Nanobody design against a DUF718 domain protein

The target, a DUF718 domain protein: MTTTSTPKREEQRLAQIIRVKPEHIAEYVRIHNPIPEPIERRIRECNIIDYSIFHDPQTNLLFASFKYIGSDYQRDMERMRSDPETLKWWKVTDAMQESLNVNSQGSTDTSNAWWTPCREVFRQA

The starting nanobody (VHH): QVQLQESGGGLVQPGGSLRLSCAASGFTSGIDIMGWFRQAPGKEREFVAASYTIIGITNYADSVKGRFTISTDNAKNTVYLQMNSLNSGDTAVYYCAATDRFVGRARRPESYNYWGQGTQVTVSS

Structure prediction before any mutation:
């Protein structure tokens, strides 16, 4: 029984923060408007949609928020980290950012997160 | 005055290789994307490959993926196209293109402000 036993995975909203270096703000904005096609494609392939990054000019924090619509987040993040074009992109964007985790080595560090995850405290649909 | 100078075209047997070069000069603000297009007689120009030159992200047409490799020398503002395993379908005039604006749509000819005069590649059968 049950081709119907596979409901759509409930959408998960994730949020993260990091600091952008002041001297790189203009270039950071320029290269995200819009991002390169291969990067956009990999993000979608890894089941990430509705992706926004906000910049607070008072603190230079970047706030990222996105929906994850896949069924295996860890596997999709491994697919992201294994993409050569994504690695080239992160090398550029990591150099523009300062992690709030002093022990992090960059976006590929699986032990010390480069972006700091934020706890969701409220959601209204 | 902005100029793009292609070189490296020629006559080659099926299964052979060629390496195209395109040198850019006259840009005052650096080059964000360099790419290659090709046009066979009676057909529209088609995308071959592009590089986001500073970050090294690459984009390939499906018909050349795995056979062609784009690379850049940013110090010389030069892009290369290594073409391996050539077949008769690769016969065309190959055009270098460039833009000094960061755009996410490197596959579209309309994204490019500057074009070279082209170099002939002929794969004899």
């Amino acid at each position: 029984m049950t081709t119907t036993s596979t409901p759509k995975r409930e959408e998960q909203r994730l949020a993260q923060i990091i600091r952008v270096k002041p001297e790189h703000i203009a270039e950071y904005v320029r290269i995200h408007n819009p991002i390169p096609e291969p990067i956009e494609r990999r993000i979608r392939e890894c089941n990430i949609i509705d992706y926004s990054i906000f910049h607070d000019p008072q603190t230079n924090l970047l706030f990222a928020s996105f929906k994850y619509i896949g069924s295996d987040y860890q596997r999709d993040m491994e697919r992201m980290r294994s993409d050569p074009e994504t690695l080239k992109w992160w090398k550029v964007t990591d150099a523009m950012q300062e992690s709030l985790n002093v022990n992090s080595q960059g976006s590929t560090d699986t032990s010390n997160a480069w972006w700091t995850p934020c706890r969701e405290v409220f959601r209204q649909a | 005055q902005v100029q793009l100078q292609e070189s490296g075209g020629g006559l080659v047997q099926p299964g052979g290789s060629l390496r195209l070069s395109c040198a850019a000069s006259g840009f005052t603000s650096g080059i964000d994307i360099m790419g290659w297009f090709r046009q066979a007689p009676g057909k529209e120009r088609e995308f071959v490959a592009a590089s986001y030159t500073i970050i090294g992200i690459t984009n390939y047409a499906d018909s050349v993926k795995g056979r062609f490799t784009i690379s850049t020398d940013n110090a010389k503002n030069t892009v290369y196209l290594q073409m391996n395993s050539l077949n008769s379908g690769d016969t065309a005039v190959y055009y270098c293109a460039a833009t000094d604006r960061f755009v996410g749509r490197a596959r579209r000819p309309e994204s490019y402000n500057y074009w070279g005069q082209g170099t002939q590649v002929t794969v004899s059968s």

The site centres on a target loop containing Pro34 and Pro36. Neighbouring helices supply nonpolar surface (Ile31, Pro38, Ile39, Trp89, Val92) and charged side chains (Arg30, Glu37, Glu40, Glu85, Lys88). The nanobody meets them mainly through CDR2 and CDR3. Numbering is sequential along each chain and follows no antibody scheme, and all mutations are in the binder. Each design is compared with the best one so far, the parent. All structures, and the binding effects judged from them, are computed rather than measured.

1. Ile57Leu changes a CDR2 residue that rests on target Pro36, Pro38, Ile39 and Trp89. The design is inferior by the score. Leucine keeps Pro36 and Ile39 but trades the other two for target Glu85 and Lys88, suggesting that isoleucine's branching fits this nonpolar patch better.

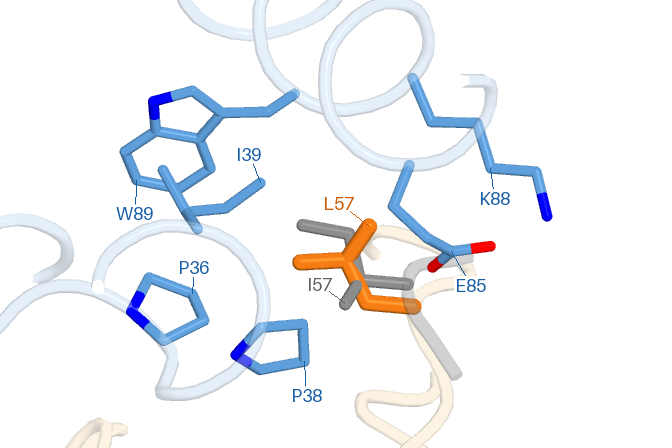
Ile57Leu, with the old side chain gray, the new one orange, and target residues, including Pro36, Pro38 and Trp89, blue. Each close-up shows one of several predicted models, with close polar atoms joined by dashes; a bond that most other predictions lack is treated as absent in the text.

2. Phe102Met and Gly104Arg come together in CDR3, where Phe102 touches target Arg30, Ile31 and Pro36, and Gly104 shares a backbone hydrogen bond with target Glu37. The modelled interface improves greatly, and this design becomes the parent. Methionine retains Ile31 and Pro36. Arginine keeps the backbone bond, lies along target Pro34 and Glu37, and forms a salt bridge with target Glu40. Binder Arg105 loses its own bridge to that glutamate, and binder Asn59 loses its contacts. Filling the space beside the glycine plausibly helps, but neither mutation is tested alone.

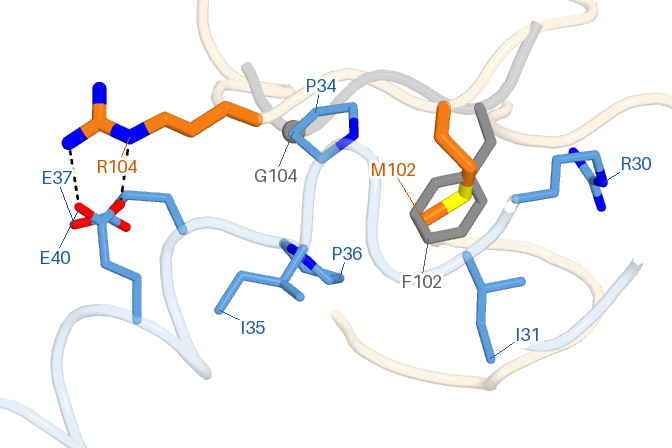
Phe102Met and Gly104Arg with target Ile31, Pro34, Pro36, Glu37 and Glu40.

3. Ile31Pro alters a CDR1 residue with no stable target contact, while Met102Phe restores the aromatic ring against target Ile31 and Pro36. The pair underperforms in silico. Proline stays out of contact, and phenylalanine keeps both partners and adds target Trp89. These contacts do not explain the loss, which could come from either mutation.

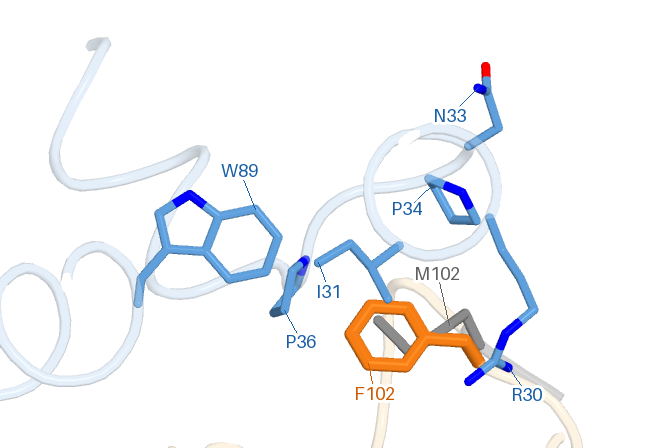
Met102Phe beside target Ile31, Pro36 and Trp89.

4. Val103Trp enlarges a CDR3 residue that only grazes target Pro34, Ile35 and Pro36. It is predicted to be very harmful. Tryptophan contacts target Arg30, Ile31, Pro34 and Pro36 and hydrogen-bonds to the target backbone, and binder Asn59 and Arg105 regain their earlier interactions. However, binder Met102 loses both partners and binder Arg104 leaves Pro34, so the large ring probably makes its contacts at its neighbours' expense.

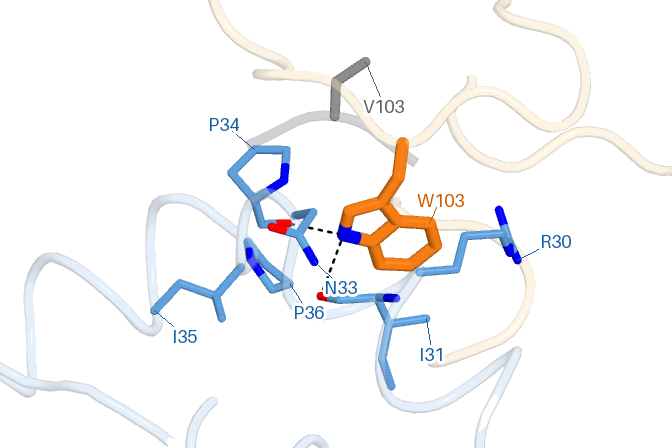
Val103Trp near target Arg30, Ile31, Pro34 and Pro36, with the old binder laid onto the new pose.

5. Arg107Asp reverses the charge of a CDR3 residue that has no lasting target contact in the parent. This design is superior by the score and is carried forward. Aspartate makes no steady contact either. In the starting model the arginine lay near target Arg41, so reduced repulsion is a possible, indirect explanation.

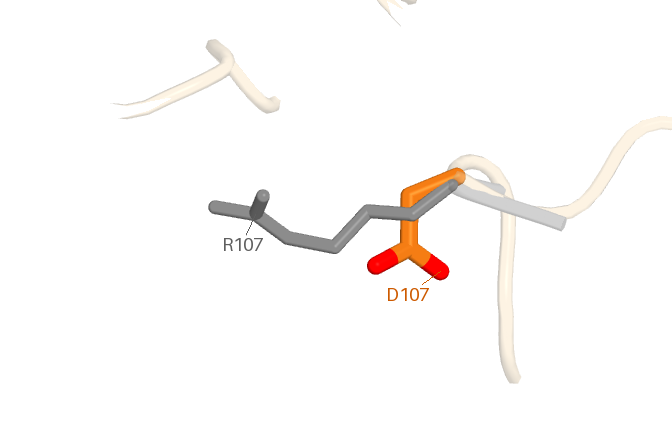
Arg107Asp, with no target residue close enough to draw.

6. Ile57Val shortens the side chain on target Pro36, Pro38, Ile39 and Trp89, and Arg104Leu replaces the salt-bridge partner of target Glu40. The score is essentially unchanged, and the parent stays. Valine holds only Pro38 and Ile39, while binder Asn59 picks up Pro38. Leucine lies against target Pro34, Glu37 and Glu40 with the backbone bond intact. The salt bridge thus seems dispensable, although the two mutations could offset each other.

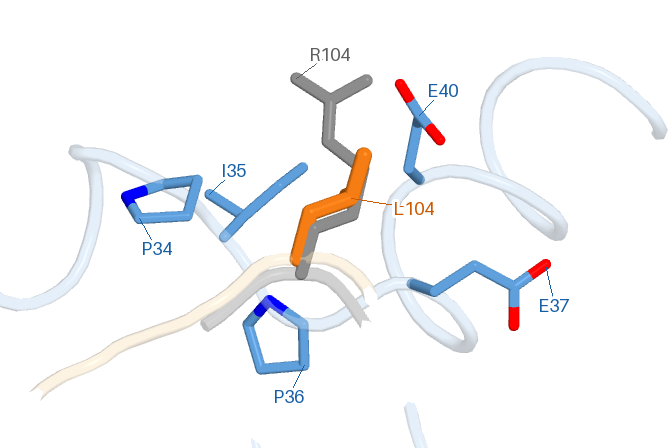
Arg104Leu alongside target Pro34, Glu37 and Glu40.

7. Thr58Ala changes a CDR2 residue whose backbone hydrogen-bonds to target Glu85, and Val103Phe puts a ring where valine brushes the target loop. The design is far inferior by the score. Its placement on the target is too uncertain for contacts to be read. Crowding at position 103 would agree with design 4, but the alanine may contribute.

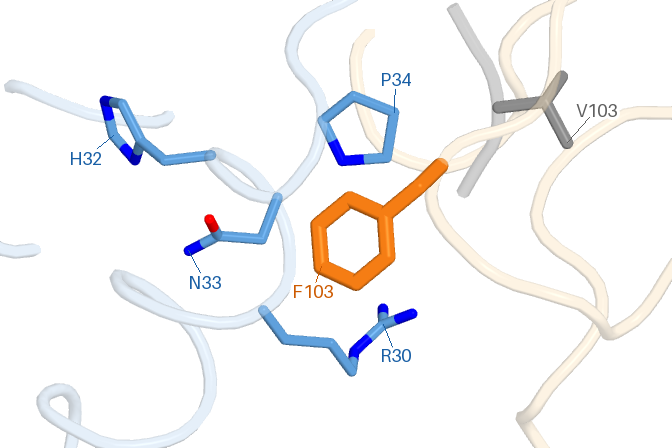
Val103Phe laid onto the parent's pose, near target Arg30, His32, Asn33 and Pro34.

8. Ile55Val trims a CDR2 side chain touching target Ile31 and Trp89, and Thr58Arg adds a charge at the residue bonded to target Glu85. The modelled interface deteriorates. Valine keeps both partners and the backbone bond survives, but the arginine sits near target Lys88. Repulsion is a plausible cause, though it is not separated from the trimming.

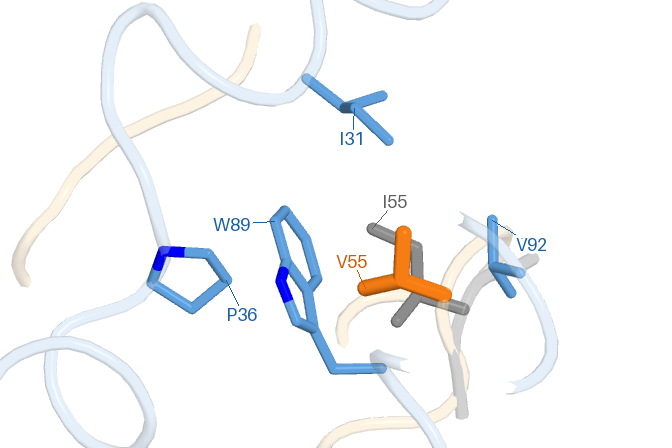
Ile55Val among target Ile31, Pro36, Trp89 and Val92.

9. Asp32Tyr replaces the CDR1 residue that forms a salt bridge with target Arg30. The mutation is predicted to be harmless but offers no gain, and is not kept. Tyrosine only skims target Pro34 and Pro36. Binder Met102 loses its packing, while binder Tyr52, Ile55 and Ile57 gain contacts that may compensate.

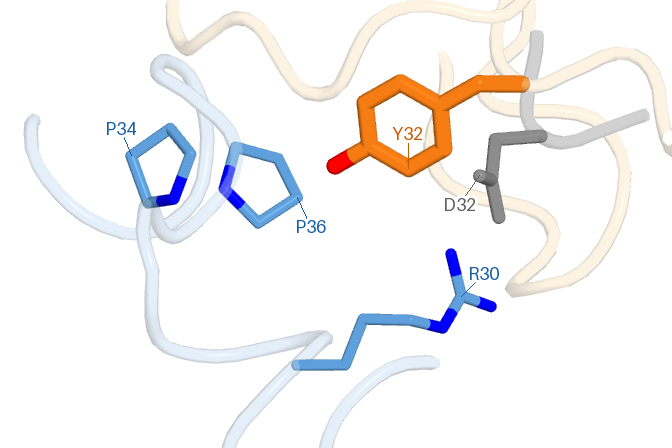
Asp32Tyr with target Arg30, Pro34 and Pro36.

10. Tyr52Met exchanges the CDR2 ring lying on target Pro36 for a flexible chain. It underperforms by a wide margin in silico. Methionine still reaches Pro36, but binder Ile57 shifts from target Trp89 to Glu85, and binder Thr58 loses its backbone bond. The rigid ring may therefore help hold the rest of CDR2 in place.

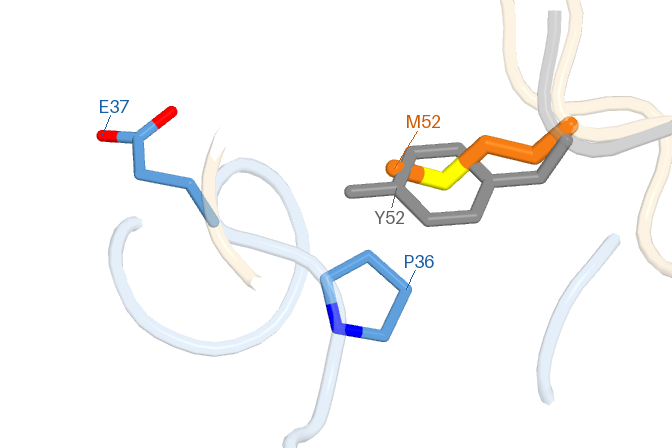
Tyr52Met next to target Pro36 and Glu37.

11. Arg104Ile and Arg105Glu replace two CDR3 arginines that lean on target Glu37, the first also touching target Pro34 and pairing with Glu40. The modelled interface deteriorates sharply. Isoleucine preserves the packing and backbone bond, whereas glutamate makes no stable contact. Since leucine at 104 was tolerated in design 6, suspicion falls on the negative charge near the target's glutamates or on losing both arginines, though isoleucine's shape could also matter.

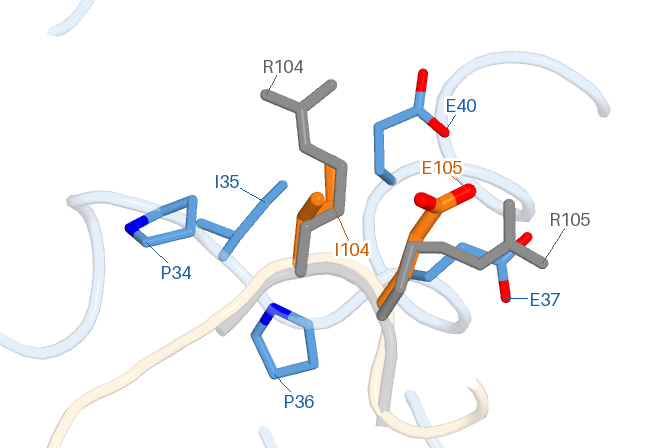
Arg104Ile and Arg105Glu with target Pro34, Glu37 and Glu40.

12. Ile33Val shortens a CDR1 residue without steady target contact, and Ile55Met changes the residue against target Ile31 and Trp89. Together they outperform the parent in silico, and both are carried forward. Valine remains out of contact, while methionine lies across target Pro36, Trp89 and Val92. Its unbranched chain may follow this surface better, but the gain cannot be assigned to either mutation.

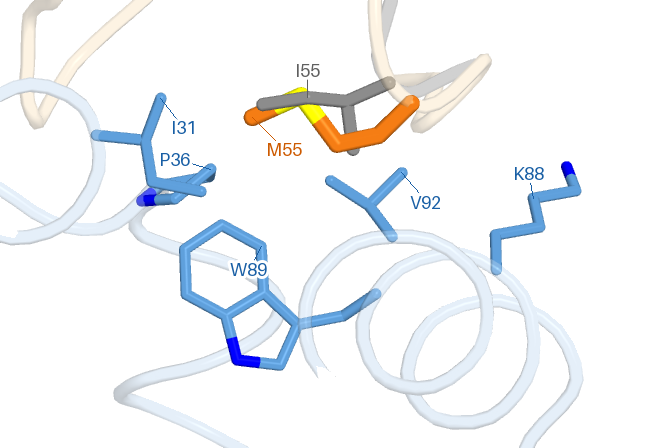
Ile55Met with target Ile31, Pro36, Trp89 and Val92.

13. Asn59Ile changes a CDR2 residue in marginal contact with target Glu37, and Met102Leu changes the one on target Ile31 and Pro36. The design is level with the parent by the score and is not adopted. Isoleucine reaches target Pro38, and leucine keeps Ile31 while exchanging Pro36 for target Arg30. Both positions appear to accept these nonpolar side chains.

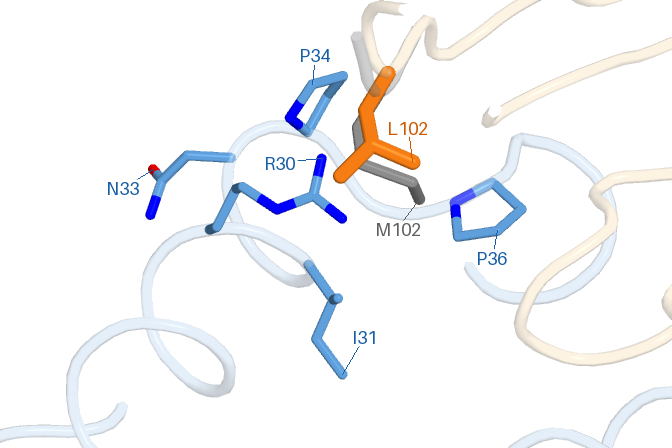
Met102Leu near target Arg30, Ile31 and Pro36.

14. Met102Arg puts a positive charge on the residue covering target Ile31 and Pro36. It is predicted to be harmful. Arginine leaves both to lie against target Arg30, which loses its salt bridge with binder Asp32, and CDR2 contacts rearrange. Lost nonpolar packing combined with like-charge repulsion is the likely cost, since design 9 tolerated losing the same packing and bridge without such repulsion.

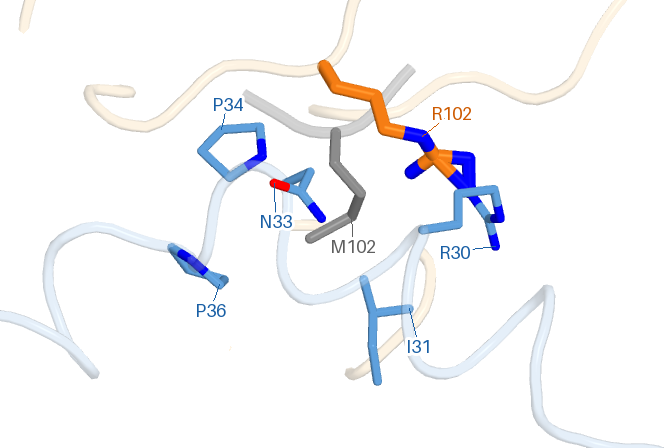
Met102Arg with target Arg30, Ile31 and Pro36.

15. Met55Ala removes most of the side chain spanning target Pro36, Trp89 and Val92. The modelled interface is about as good as before, and the parent is retained. Alanine touches target Lys88, Trp89 and Val92, while binder Ile54, Ile57 and Asn59 gain contacts. CDR2 seems able to settle around a smaller residue, which cautions against crediting methionine alone for design 12.

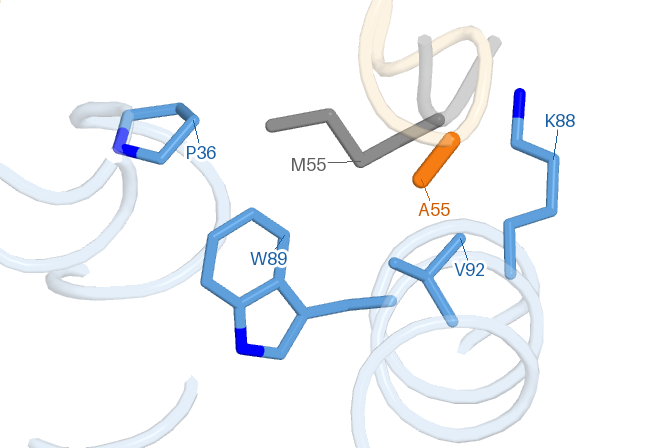
Met55Ala beside target Pro36, Lys88, Trp89 and Val92.

16. Ile57Gln places an amide where isoleucine meets target Pro36, Pro38, Ile39 and Trp89. By the score, the result is greatly inferior. Glutamine keeps only Ile39 and hydrogen-bonds to the backbone of target Glu85, while binder Met55 loses Pro36. The new bond apparently cannot repay the lost hydrophobic packing.

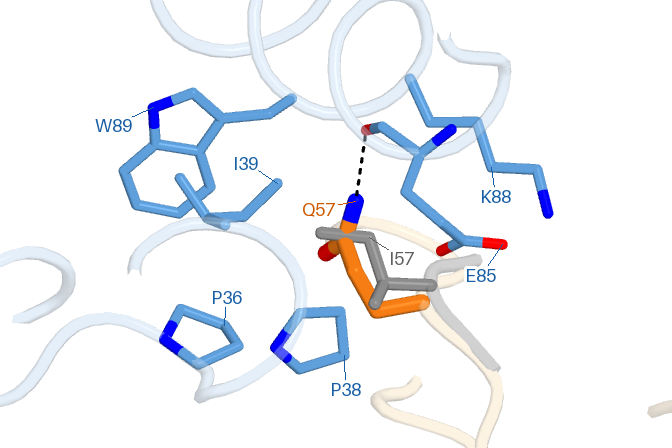
Ile57Gln among target Pro36, Pro38, Ile39, Glu85 and Trp89.

The best design overall is design 12, which carries Ile33Val, Ile55Met, Phe102Met, Gly104Arg and Arg107Asp. It is far superior to the start by the score, and its interface is predicted with confidence.

Its sequence: QVQLQESGGGLVQPGGSLRLSCAASGFTSGIDVMGWFRQAPGKEREFVAASYTIMGITNYADSVKGRFTISTDNAKNTVYLQMNSLNSGDTAVYYCAATDRMVRRADRPESYNYWGQGTQVTVSS

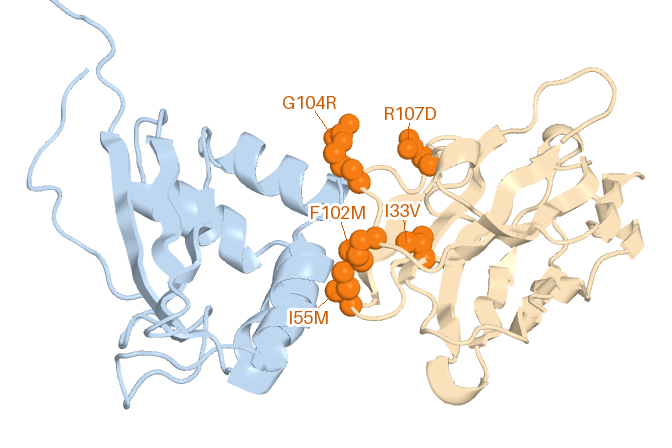
The final complex, with the target pale blue, the binder pale orange, and side chains that differ from the start as orange spheres.

The predictions favor a binder that surrounds target Pro36 with well-fitted, largely nonpolar side chains. In CDR2, that means the tyrosine ring at 52 and isoleucine at 57, with more freedom at 55, where methionine and alanine perform alike. In CDR3, it means methionine or leucine at 102, a small residue such as valine at 103, and arginine or possibly leucine at 104, lying along target Pro34, Glu37 and Glu40. Backbone hydrogen bonds from binder 56, 58 and 104 to target Lys88, Glu85 and Glu37, respectively, complete the modelled interface. The models also favor aspartate over arginine at binder 107 and suggest keeping binder Arg105, whereas the salt bridge from binder Asp32 appears replaceable.

The changes to avoid, on the same predictions, are methionine at 52, leucine or glutamine at 57, arginine at 102 and a bulky ring at 103. Positive charge at 58 and negative charge at 105 are also suspect, although each is seen only alongside another mutation.